Antibody variants against a PepSY domain-containing protein

The target is a PepSY domain-containing protein from Burkholderiales: MLAMLLATTGLAALSLWPATSDAGDNDHELARQALRQGQVLPLRTVLDQVEQQYQGQVIKVEFDREDGRFVYEIRLLQNDGKVVKLEIDASNGSLISMKRKK

The starting antibody Fv, numbered sequentially along each chain, is: VH: QVQLVQSGAEVKKPGASVKVSCKASGYNFELAYINWMRQAPGQGLEWMGWIFPYFDTPTYADKFQGRVTFTLDTSISTAYMELSRLRSDDTAVYYCARQVPIGGRFDYWGQGTLVTVSS VL: DVVMTQSPLSLPVTLGQPASISCRSSQSLQVSRRNSLLHWYLQKPGQSPQLLIYLASNRASGVPDRFSGSGSGTDFTLKISRVEAEDVGVYYCMQFLRPPYTFGQGTKLEIK

A model of the two together, with the target as the first chain:
């Protein structure tokens, strides 16, 4: 799992992961390069549309690399207190998965 | 294979209502928005609104607010659009389409349903 | 509302020749250096629309590589490098920046 900071975000919804071993450094650099080169949709655009469409408050965002593609993992707190987890392909905006915790 | 199949053509009189169905298959119906568009004869496309099946939450374009209702039957993976108080300028082909959630493109469309409103 | 304006509205083209369709938005659709919330659809005669290009420049699945999209901000172009008979139809651009989501008026491509 690749931990990273997104340069185009407001940063309040993203956190630094704990220090990891050097084994993940190549994945971190590939992620930074994708962000700098505009190969992923801007986090602000994704969050705005997620909140508009899924009607909740974003409480956590992770940017990850899975199976050779970049993924936004987004957790929303809904009005009924339940949490929804979305996985969105960061390059094209497709929904990869959606789960609702009870 | 993703497919959206709509109900057949309808002829209605002014003041009536029409309900168009859109049956989805080939994907998880609850995980994608369904959008409704219409196209008057010889004219372009007009967005009417959307519904997200997981939350059963519709949004309507302001022009149609108060006259259109989007509903679902998730047990048969079907979305419905009902338009009330029909006028002759509601004559159009009505389309449903599946939305990719971010960036908002419509990647699969139904075949269209012609609704003719005449006296 | 975001107004989408296409030109030309009618485009007769000789088979095998290139074609170019312009789309202009009343507001910038650009959200990053490489991404604008602009999509292109083709409606062939008697058919429903089909997705052709998304996010200004990405071909949808199954779309031939003779189709390409370009542009950013408010000005976008769809190009066909060599028009084939199956390309006949009406081309629409669409914005997805903010509701109501709006389409251009359409460009009717015909073989002359």
């Amino acid at each position: 799992m690749l931990a990273m900071l997104l340069a185009t975000t407001g940063l309040a919804a993203l956190s630094l992961w704990p220090a990891t071993s050097d084994a993940g450094d190549n994945d971190h650099e590939l992620a930074r390069q994708a962000l700098r080169q505009g190969q992923v949709l801007p986090l602000r655009t994704v969050l705005d549309q997620v909140e508009q469409q899924y009607q909740g408050q974003v409480i956590k965002v992770e940017f990850d690399r899975e199976d050779g593609r970049f993924v936004y993992e987004i957790r929303l707190l809904q009005n009924d207190g339940k949490v929804v987890k979305l996985e969105i392909d960061a390059s094209n905006g497709s929904l990869i998965s959606m789960k609702r915790k009870k | 294979q993703v497919q959206l199949v709509q109900s057949g053509a309808e002829v209605k009189k002014p003041g009536a209502s029409v309900k168009v169905s859109c049956k989805a298959s080939g994907y998880n119906f609850e995980l994608a928005y369904i959008n409704w568009m219409r196209q008057a004869p010889g004219q372009g496309l007009e967005w009417m609104g959307w519904i997200f099946p997981y939350f059963d939450t519709p949004t309507y374009a302001d022009k149609f607010q108060g006259r259109v209702t989007f509903t679902l039957d998730t047990s048969i993976s079907t979305a419905y659009m009902e338009l009330s108080r029909l006028r002759s300028d509601d004559t159009a082909v009505y389309y449903c389409a599946r939305q990719v959630p971010i960036g908002g493109r419509f990647d699969y469309w139904g075949q269209g349903t012609l609704v003719t409103v005449s006296s | 509302d975001v107004v989408m304006t296409q030109s030309p509205l009618s485009l007769p083209v000789t088979l095998g020749q290139p074609a170019s369709i312009s789309c202009r938005s009343s507001q910038s659709l650009q959200v990053s250096r490489r991404n604008s919330l602009l999509h292109w659809y083709l409606q062939k005669p008697g058919q429903s629309p089909q997705l052709l290009i998304y996010l200004a420049s990405n071909r949808a699945s199954g779309v031939p590589d003779r189709f390409s999209g370009s542009g950013s901000g408010t000005d976008f172009t769809l190009k066909i490098s060599r028009v084939e008979a199956e390309d006949v139809g009406v081309y629409y651009c669409m914005q997805f920046l903010r509701p109501p989501y709006t389409f251009g008026q359409g460009t009717k491509l015909e073989i002359k």

All structures and effects on binding are computed rather than measured, and each verdict reflects how a structure prediction model rates the interface.

The first round changes heavy-chain tyrosine 33 to alanine. The tyrosine rests against target Gln53 and hydrogen bonds to its backbone. The substitution is predicted to be advantageous, and the variant becomes the parent, the design on which further changes are made. Ala33 makes no consistent target contact, so its contacts do not explain the gain; removing the ring may relieve crowding.

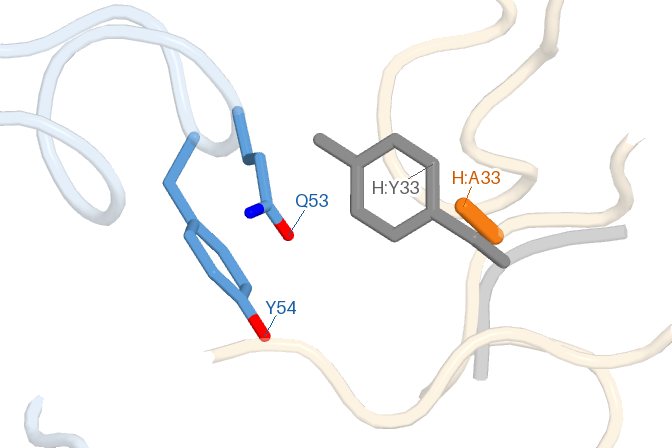
Heavy-chain tyrosine 33 (gray) to alanine (orange), with target Gln53 and Tyr54 in blue. Each close-up shows one of several predicted models, with close polar atoms joined by dashes; some don't hold up in repeat predictions, and the text doesn't count them.

The second round changes light-chain proline 99, which grazes target Gln52, to tyrosine. This is predicted to be severely damaging, and the parent stays. The variant cannot be placed reliably on the target, perhaps because a rigid aromatic ring fits poorly here.

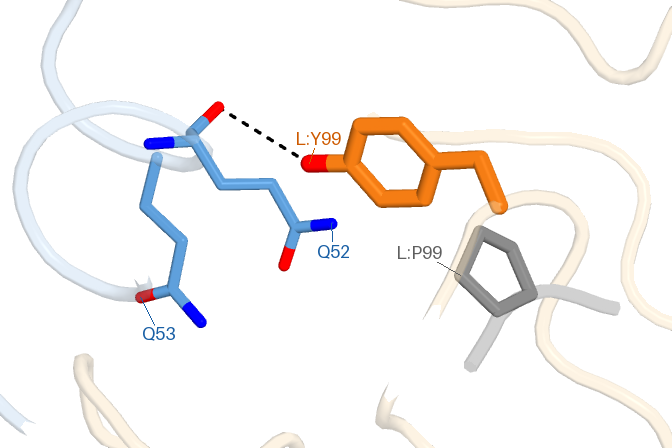
Light-chain proline 99 to tyrosine, with target Gln52 and Gln53.

Round three pairs light-chain valine 31 to methionine with light-chain tyrosine 101 to threonine. The valine lies against target Pro42, while the tyrosine only brushes target Gln52. Predicted to be harmful, the pair is dropped. No dependable model of the complex emerges to show which substitution is responsible.

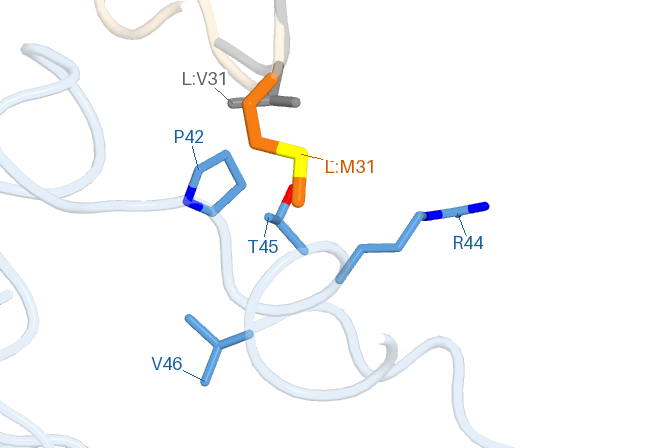
Light-chain valine 31 to methionine, overlaid on the parent's pose, with target Pro42 and Thr45.

Round four changes heavy-chain tyrosine 54 to glutamate and light-chain proline 99 to threonine. The tyrosine touches target Met98 and hydrogen bonds to target Arg100; the proline skims target Gln52. The combination is predicted to be damaging and is not kept. Glu54 still meets Met98 and forms a salt bridge with Arg100, while Thr99 remains marginal. A charge pair may not repay the loss of a ring beside methionine, although the threonine could also contribute.

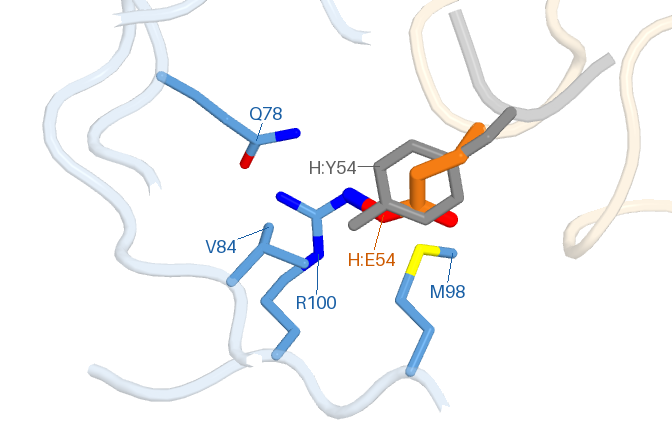
Heavy-chain tyrosine 54 to glutamate, with target Val84, Met98 and Arg100.

In round five, heavy-chain phenylalanine 52 to asparagine accompanies heavy-chain arginine 105 to alanine. The phenylalanine leans on target Tyr54, and the arginine hydrogen bonds to target Ser94 and the Asn92 backbone. Together they are predicted to be very harmful, leaving the parent in place. The variant's position on the target is uncertain; giving up a nonpolar contact and hydrogen bonds at once is a plausible cause.

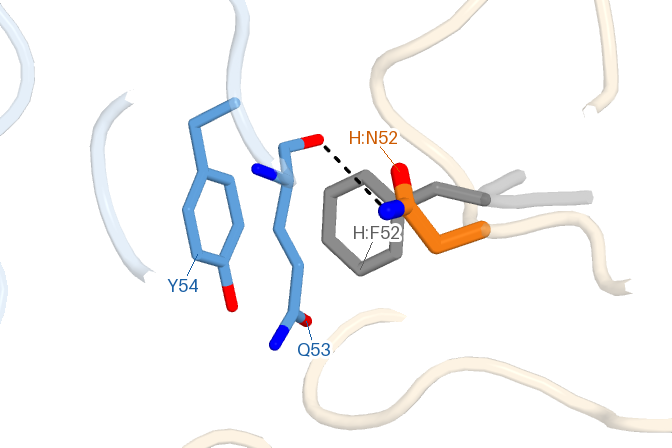
Heavy-chain phenylalanine 52 to asparagine, with target Gln53 and Tyr54.

Round six changes heavy-chain leucine 31 to serine and heavy-chain valine 100 to tyrosine. The leucine covers target Leu95 and Met98, and the valine sits against target Gly93 and Ser94. The pair is predicted to be strongly damaging and is discarded. With no trustworthy arrangement to inspect, lost hydrophobic contact at 31 and crowding at 100 both remain possible.

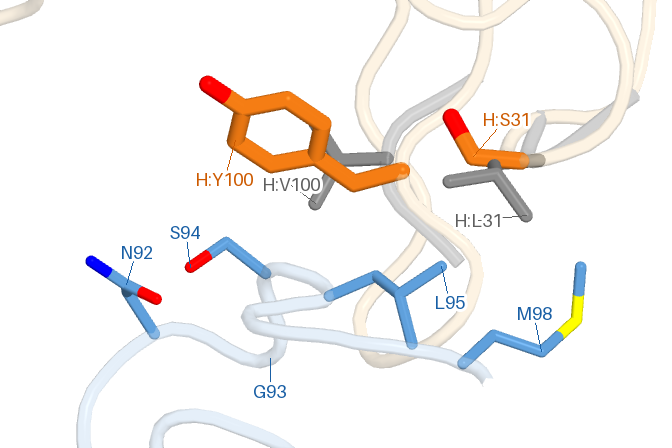
Heavy-chain valine 100 to tyrosine and leucine 31 to serine, with target Gly93, Ser94, Leu95 and Met98.

Round seven combines heavy-chain tyrosine 54 to phenylalanine with heavy-chain proline 101 to glycine. The tyrosine engages target Met98 and Arg100; the proline touches target Leu95 and makes a backbone hydrogen bond to target Gln53. These substitutions are predicted to be highly advantageous, and both enter the parent. Phe54 lies against target Val84, Met98 and Arg100, bonding to the arginine through its backbone, while Gly101 makes only glancing contacts. Heavy-chain Phe55 gains target Gln55 and Met98, and heavy-chain Ile102 gains target Val50, though contacts elsewhere with target Leu95 and Pro42 lapse. A less polar ring and a more flexible loop may improve the fit, but their contributions cannot be separated.

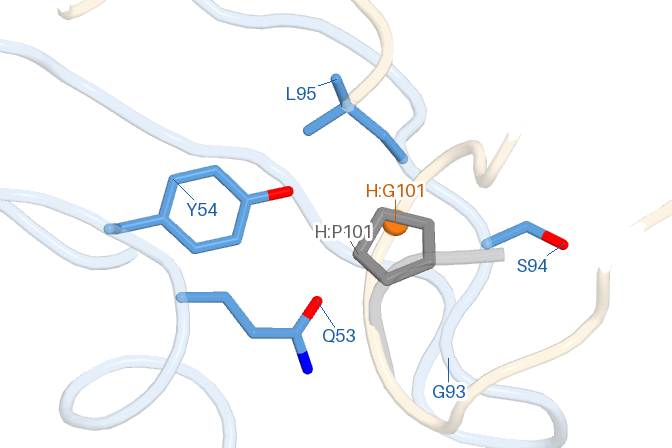
Heavy-chain proline 101 to glycine, with target Gln53, Tyr54, Ser94 and Leu95.

Round eight changes heavy-chain glycine 101 to arginine and light-chain phenylalanine 96 to glycine. Gly101 lightly touches target Gln53, Tyr54 and Gly93 through Leu95, and the Phe96 backbone hydrogen bonds to target Gln49. The result is predicted to be very harmful, so the parent stands. Arg101 bonds to target Ser94, but Gly96 scarcely reaches Gln49, and heavy-chain Ile102 loses target Val46 and Val50. The new polar contact may come at the expense of neighboring hydrophobic packing.

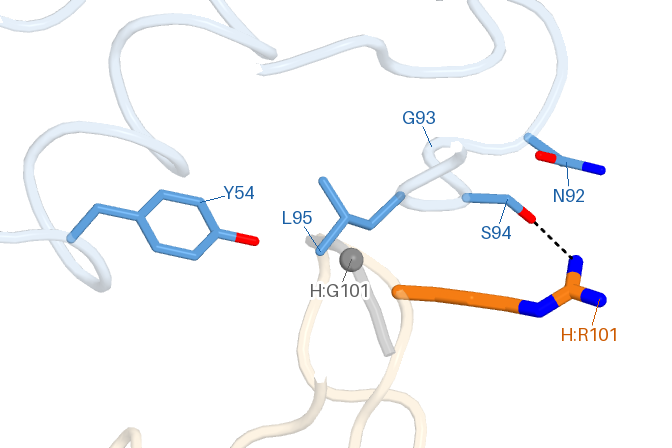
Heavy-chain glycine 101 to arginine, with target Tyr54, Gly93, Ser94 and Leu95.

In round nine the substitution is light-chain valine 31 to leucine, at a position now resting on target Thr45. It is predicted to be damaging and is set aside. Leucine keeps that contact, but heavy-chain Trp50, heavy-chain Ile102 and light-chain Arg33 lose target Gln52, Val50 and Gln37, respectively. A longer side chain may nudge the antibody out of position, which would also fit the earlier methionine variant.

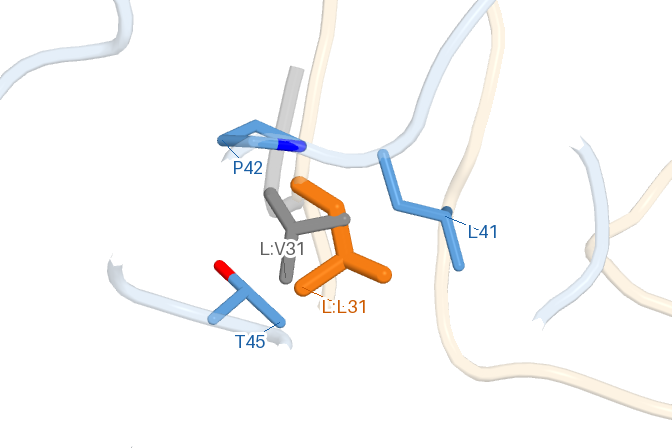
Light-chain valine 31 to leucine, with target Leu41, Pro42 and Thr45.

Round ten changes heavy-chain phenylalanine 54 to methionine and heavy-chain isoleucine 102 to proline. The ring covers target Val84, Met98 and Arg100. The isoleucine nestles among target Val46, Gln49, Val50 and Tyr54 and shares a backbone hydrogen bond with target Gly93. Predicted to be severely harmful, the pair is rejected. Met54 retains only Met98. Pro102 meets target Gln49, Val50 and Ile88 and bonds to target Gln53, but the Gly93 bond disappears, plausibly because proline has no amide hydrogen. Losses at either site could matter.

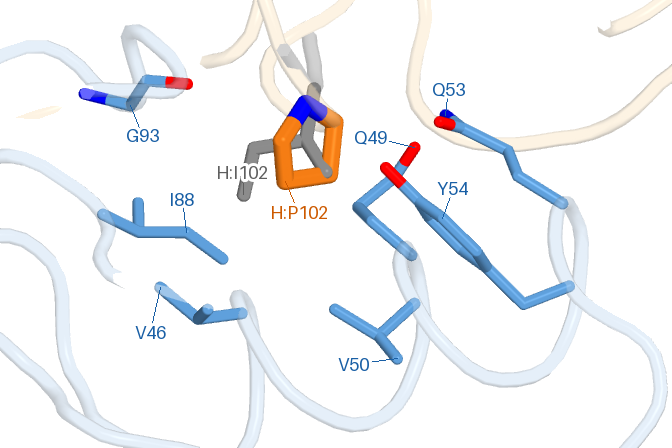
Heavy-chain isoleucine 102 to proline, with target Val46, Gln49, Val50, Ile88 and Gly93.

Round eleven takes heavy-chain phenylalanine 52 to leucine and heavy-chain phenylalanine 55 to isoleucine. Both rings contact target Tyr54 and Met98, and Phe55 also reaches target Gln55. The exchange is predicted to be tolerated, with no clear gain, and the parent is retained. Both new residues lose Met98 but keep the other partners, while heavy-chain Thr57 and Gly101 gain backbone hydrogen bonds to the target. Nonpolar bulk seems sufficient here without aromatic rings.

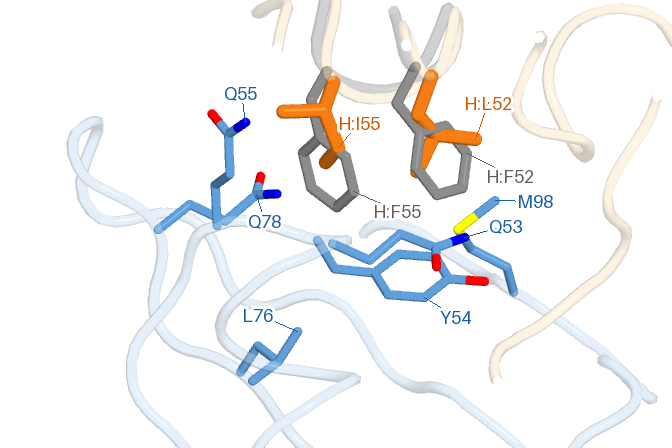
Heavy-chain phenylalanine 55 to isoleucine and phenylalanine 52 to leucine, with target Tyr54, Gln55 and Met98.

Round twelve changes heavy-chain arginine 105, which touches target Asn92 and hydrogen bonds to target Ser94, to tyrosine. This is predicted to be harmless but is not carried forward. Tyr105 bonds to the Asn92 backbone as other contacts rearrange, suggesting that a positive charge is dispensable when another hydrogen bond donor takes its place.

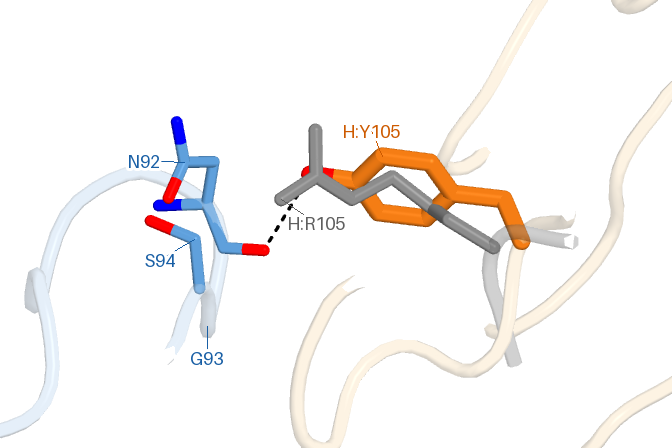
Heavy-chain arginine 105 to tyrosine, with target Asn92, Gly93 and Ser94.

Round thirteen joins heavy-chain phenylalanine 54 to glycine with heavy-chain threonine 57 to tyrosine. The phenylalanine spans target Val84, Met98 and Arg100, and the threonine adjoins target Gln55. The changes are predicted to be damaging, and neither is kept. Tyr57 adds a backbone hydrogen bond to Gln55, but Gly54 merely grazes Arg100. Uncovering the nonpolar patch is the likelier cause, though it is not tested alone.

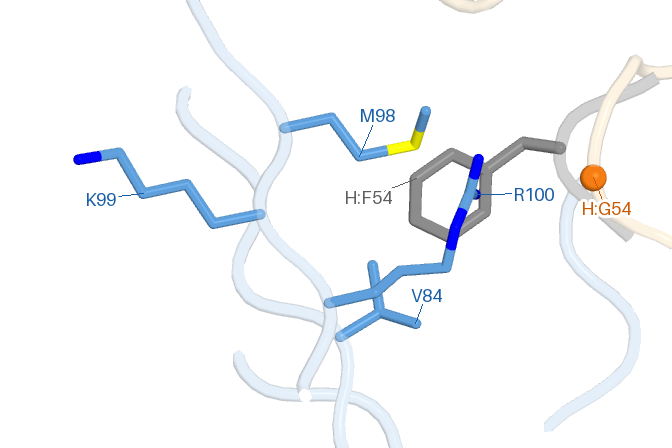
Heavy-chain phenylalanine 54 to glycine, with target Val84, Met98 and Arg100.

Round fourteen changes heavy-chain phenylalanine 52 to isoleucine and light-chain proline 99 to leucine. The phenylalanine contacts target Tyr54 and Met98, and the proline now rests on target Gln52. Predicted to be helpful, both pass into the parent. Ile52 meets target Gln53 and Tyr54, and Leu99 stays on Gln52. Heavy-chain Gly101 gains a backbone hydrogen bond to Gln53, and light-chain Val31 and Leu37 pick up target Pro42 and Thr45, although hydrogen bonds to target Gln49 and Gln52 are lost. The benefit may reflect a subtle reseating of both chains, and cannot be assigned to either substitution.

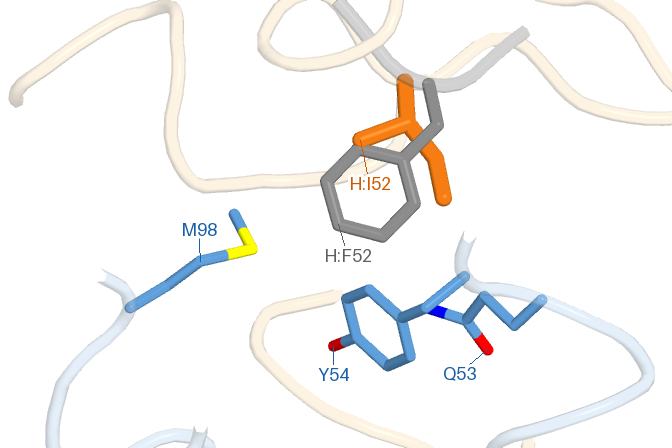
Heavy-chain phenylalanine 52 to isoleucine, with target Gln53, Tyr54 and Met98.

Round fifteen changes light-chain serine 32 to arginine and light-chain leucine 99 to arginine. The old residues touch target Pro42 and Gln52, respectively. The pair is predicted to be tolerated, without displacing the parent. Arg32 keeps Pro42, and Arg99 bonds to Gln52 through its backbone. Neither forms a salt bridge, and gains elsewhere may offset lost contacts with target Val50 and Gly38.

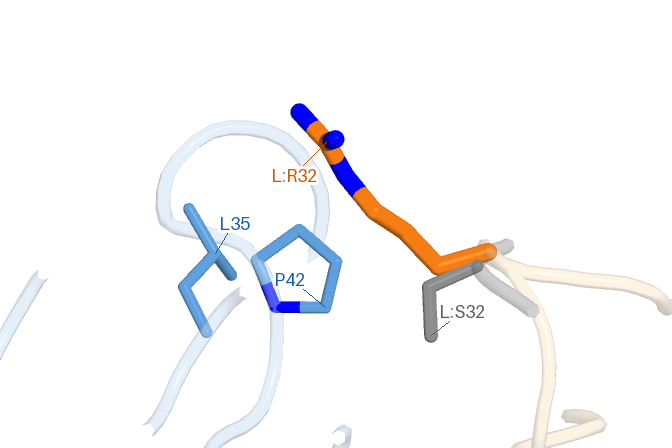
Light-chain serine 32 to arginine, with target Leu35 and Pro42.

The best design is that of round fourteen, predicted to be far better than the start. It carries heavy-chain Ala33, Ile52, Phe54 and Gly101 with light-chain Leu99: VH: QVQLVQSGAEVKKPGASVKVSCKASGYNFELAAINWMRQAPGQGLEWMGWIIPFFDTPTYADKFQGRVTFTLDTSISTAYMELSRLRSDDTAVYYCARQVGIGGRFDYWGQGTLVTVSS VL: DVVMTQSPLSLPVTLGQPASISCRSSQSLQVSRRNSLLHWYLQKPGQSPQLLIYLASNRASGVPDRFSGSGSGTDFTLKISRVEAEDVGVYYCMQFLRLPYTFGQGTKLEIK

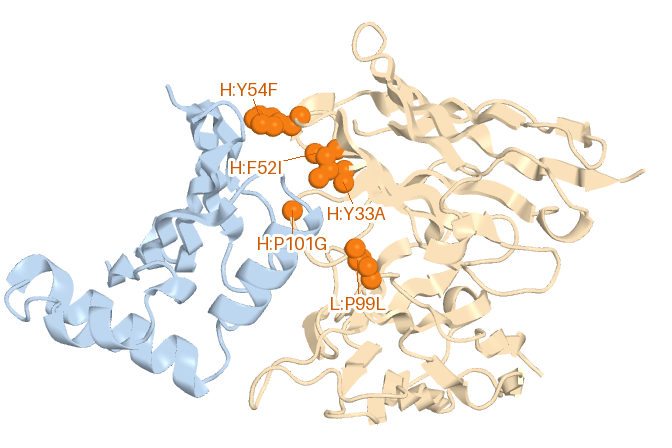
The final complex, with the target pale blue, the antibody pale orange and side chains that differ from the start as orange spheres.

Against this target, the predictions favor a largely nonpolar heavy-chain surface: Phe54 over target Val84, Met98 and Arg100, and Ile102 against the target helix at Val46 and Val50, with its backbone bonded to target Gly93. Heavy-chain positions 52 and 55 suit hydrophobic residues, aromatic or not, beside target Tyr54. Small residues are favored at heavy-chain 33 and, on paired evidence, 101, while 105 accepts arginine or tyrosine near target Asn92. Light-chain 31 favors compact valine against target Pro42 and Thr45, and light-chain 99 accommodates leucine beside target Gln52.

The predictions argue against tyrosine at light-chain 99 and longer side chains at light-chain 31. Less certainly, since the substitutions come in pairs, they also disfavor removing the ring at heavy-chain 54, or introducing asparagine at heavy-chain 52, bulky residues at 100 or 101, or proline at 102.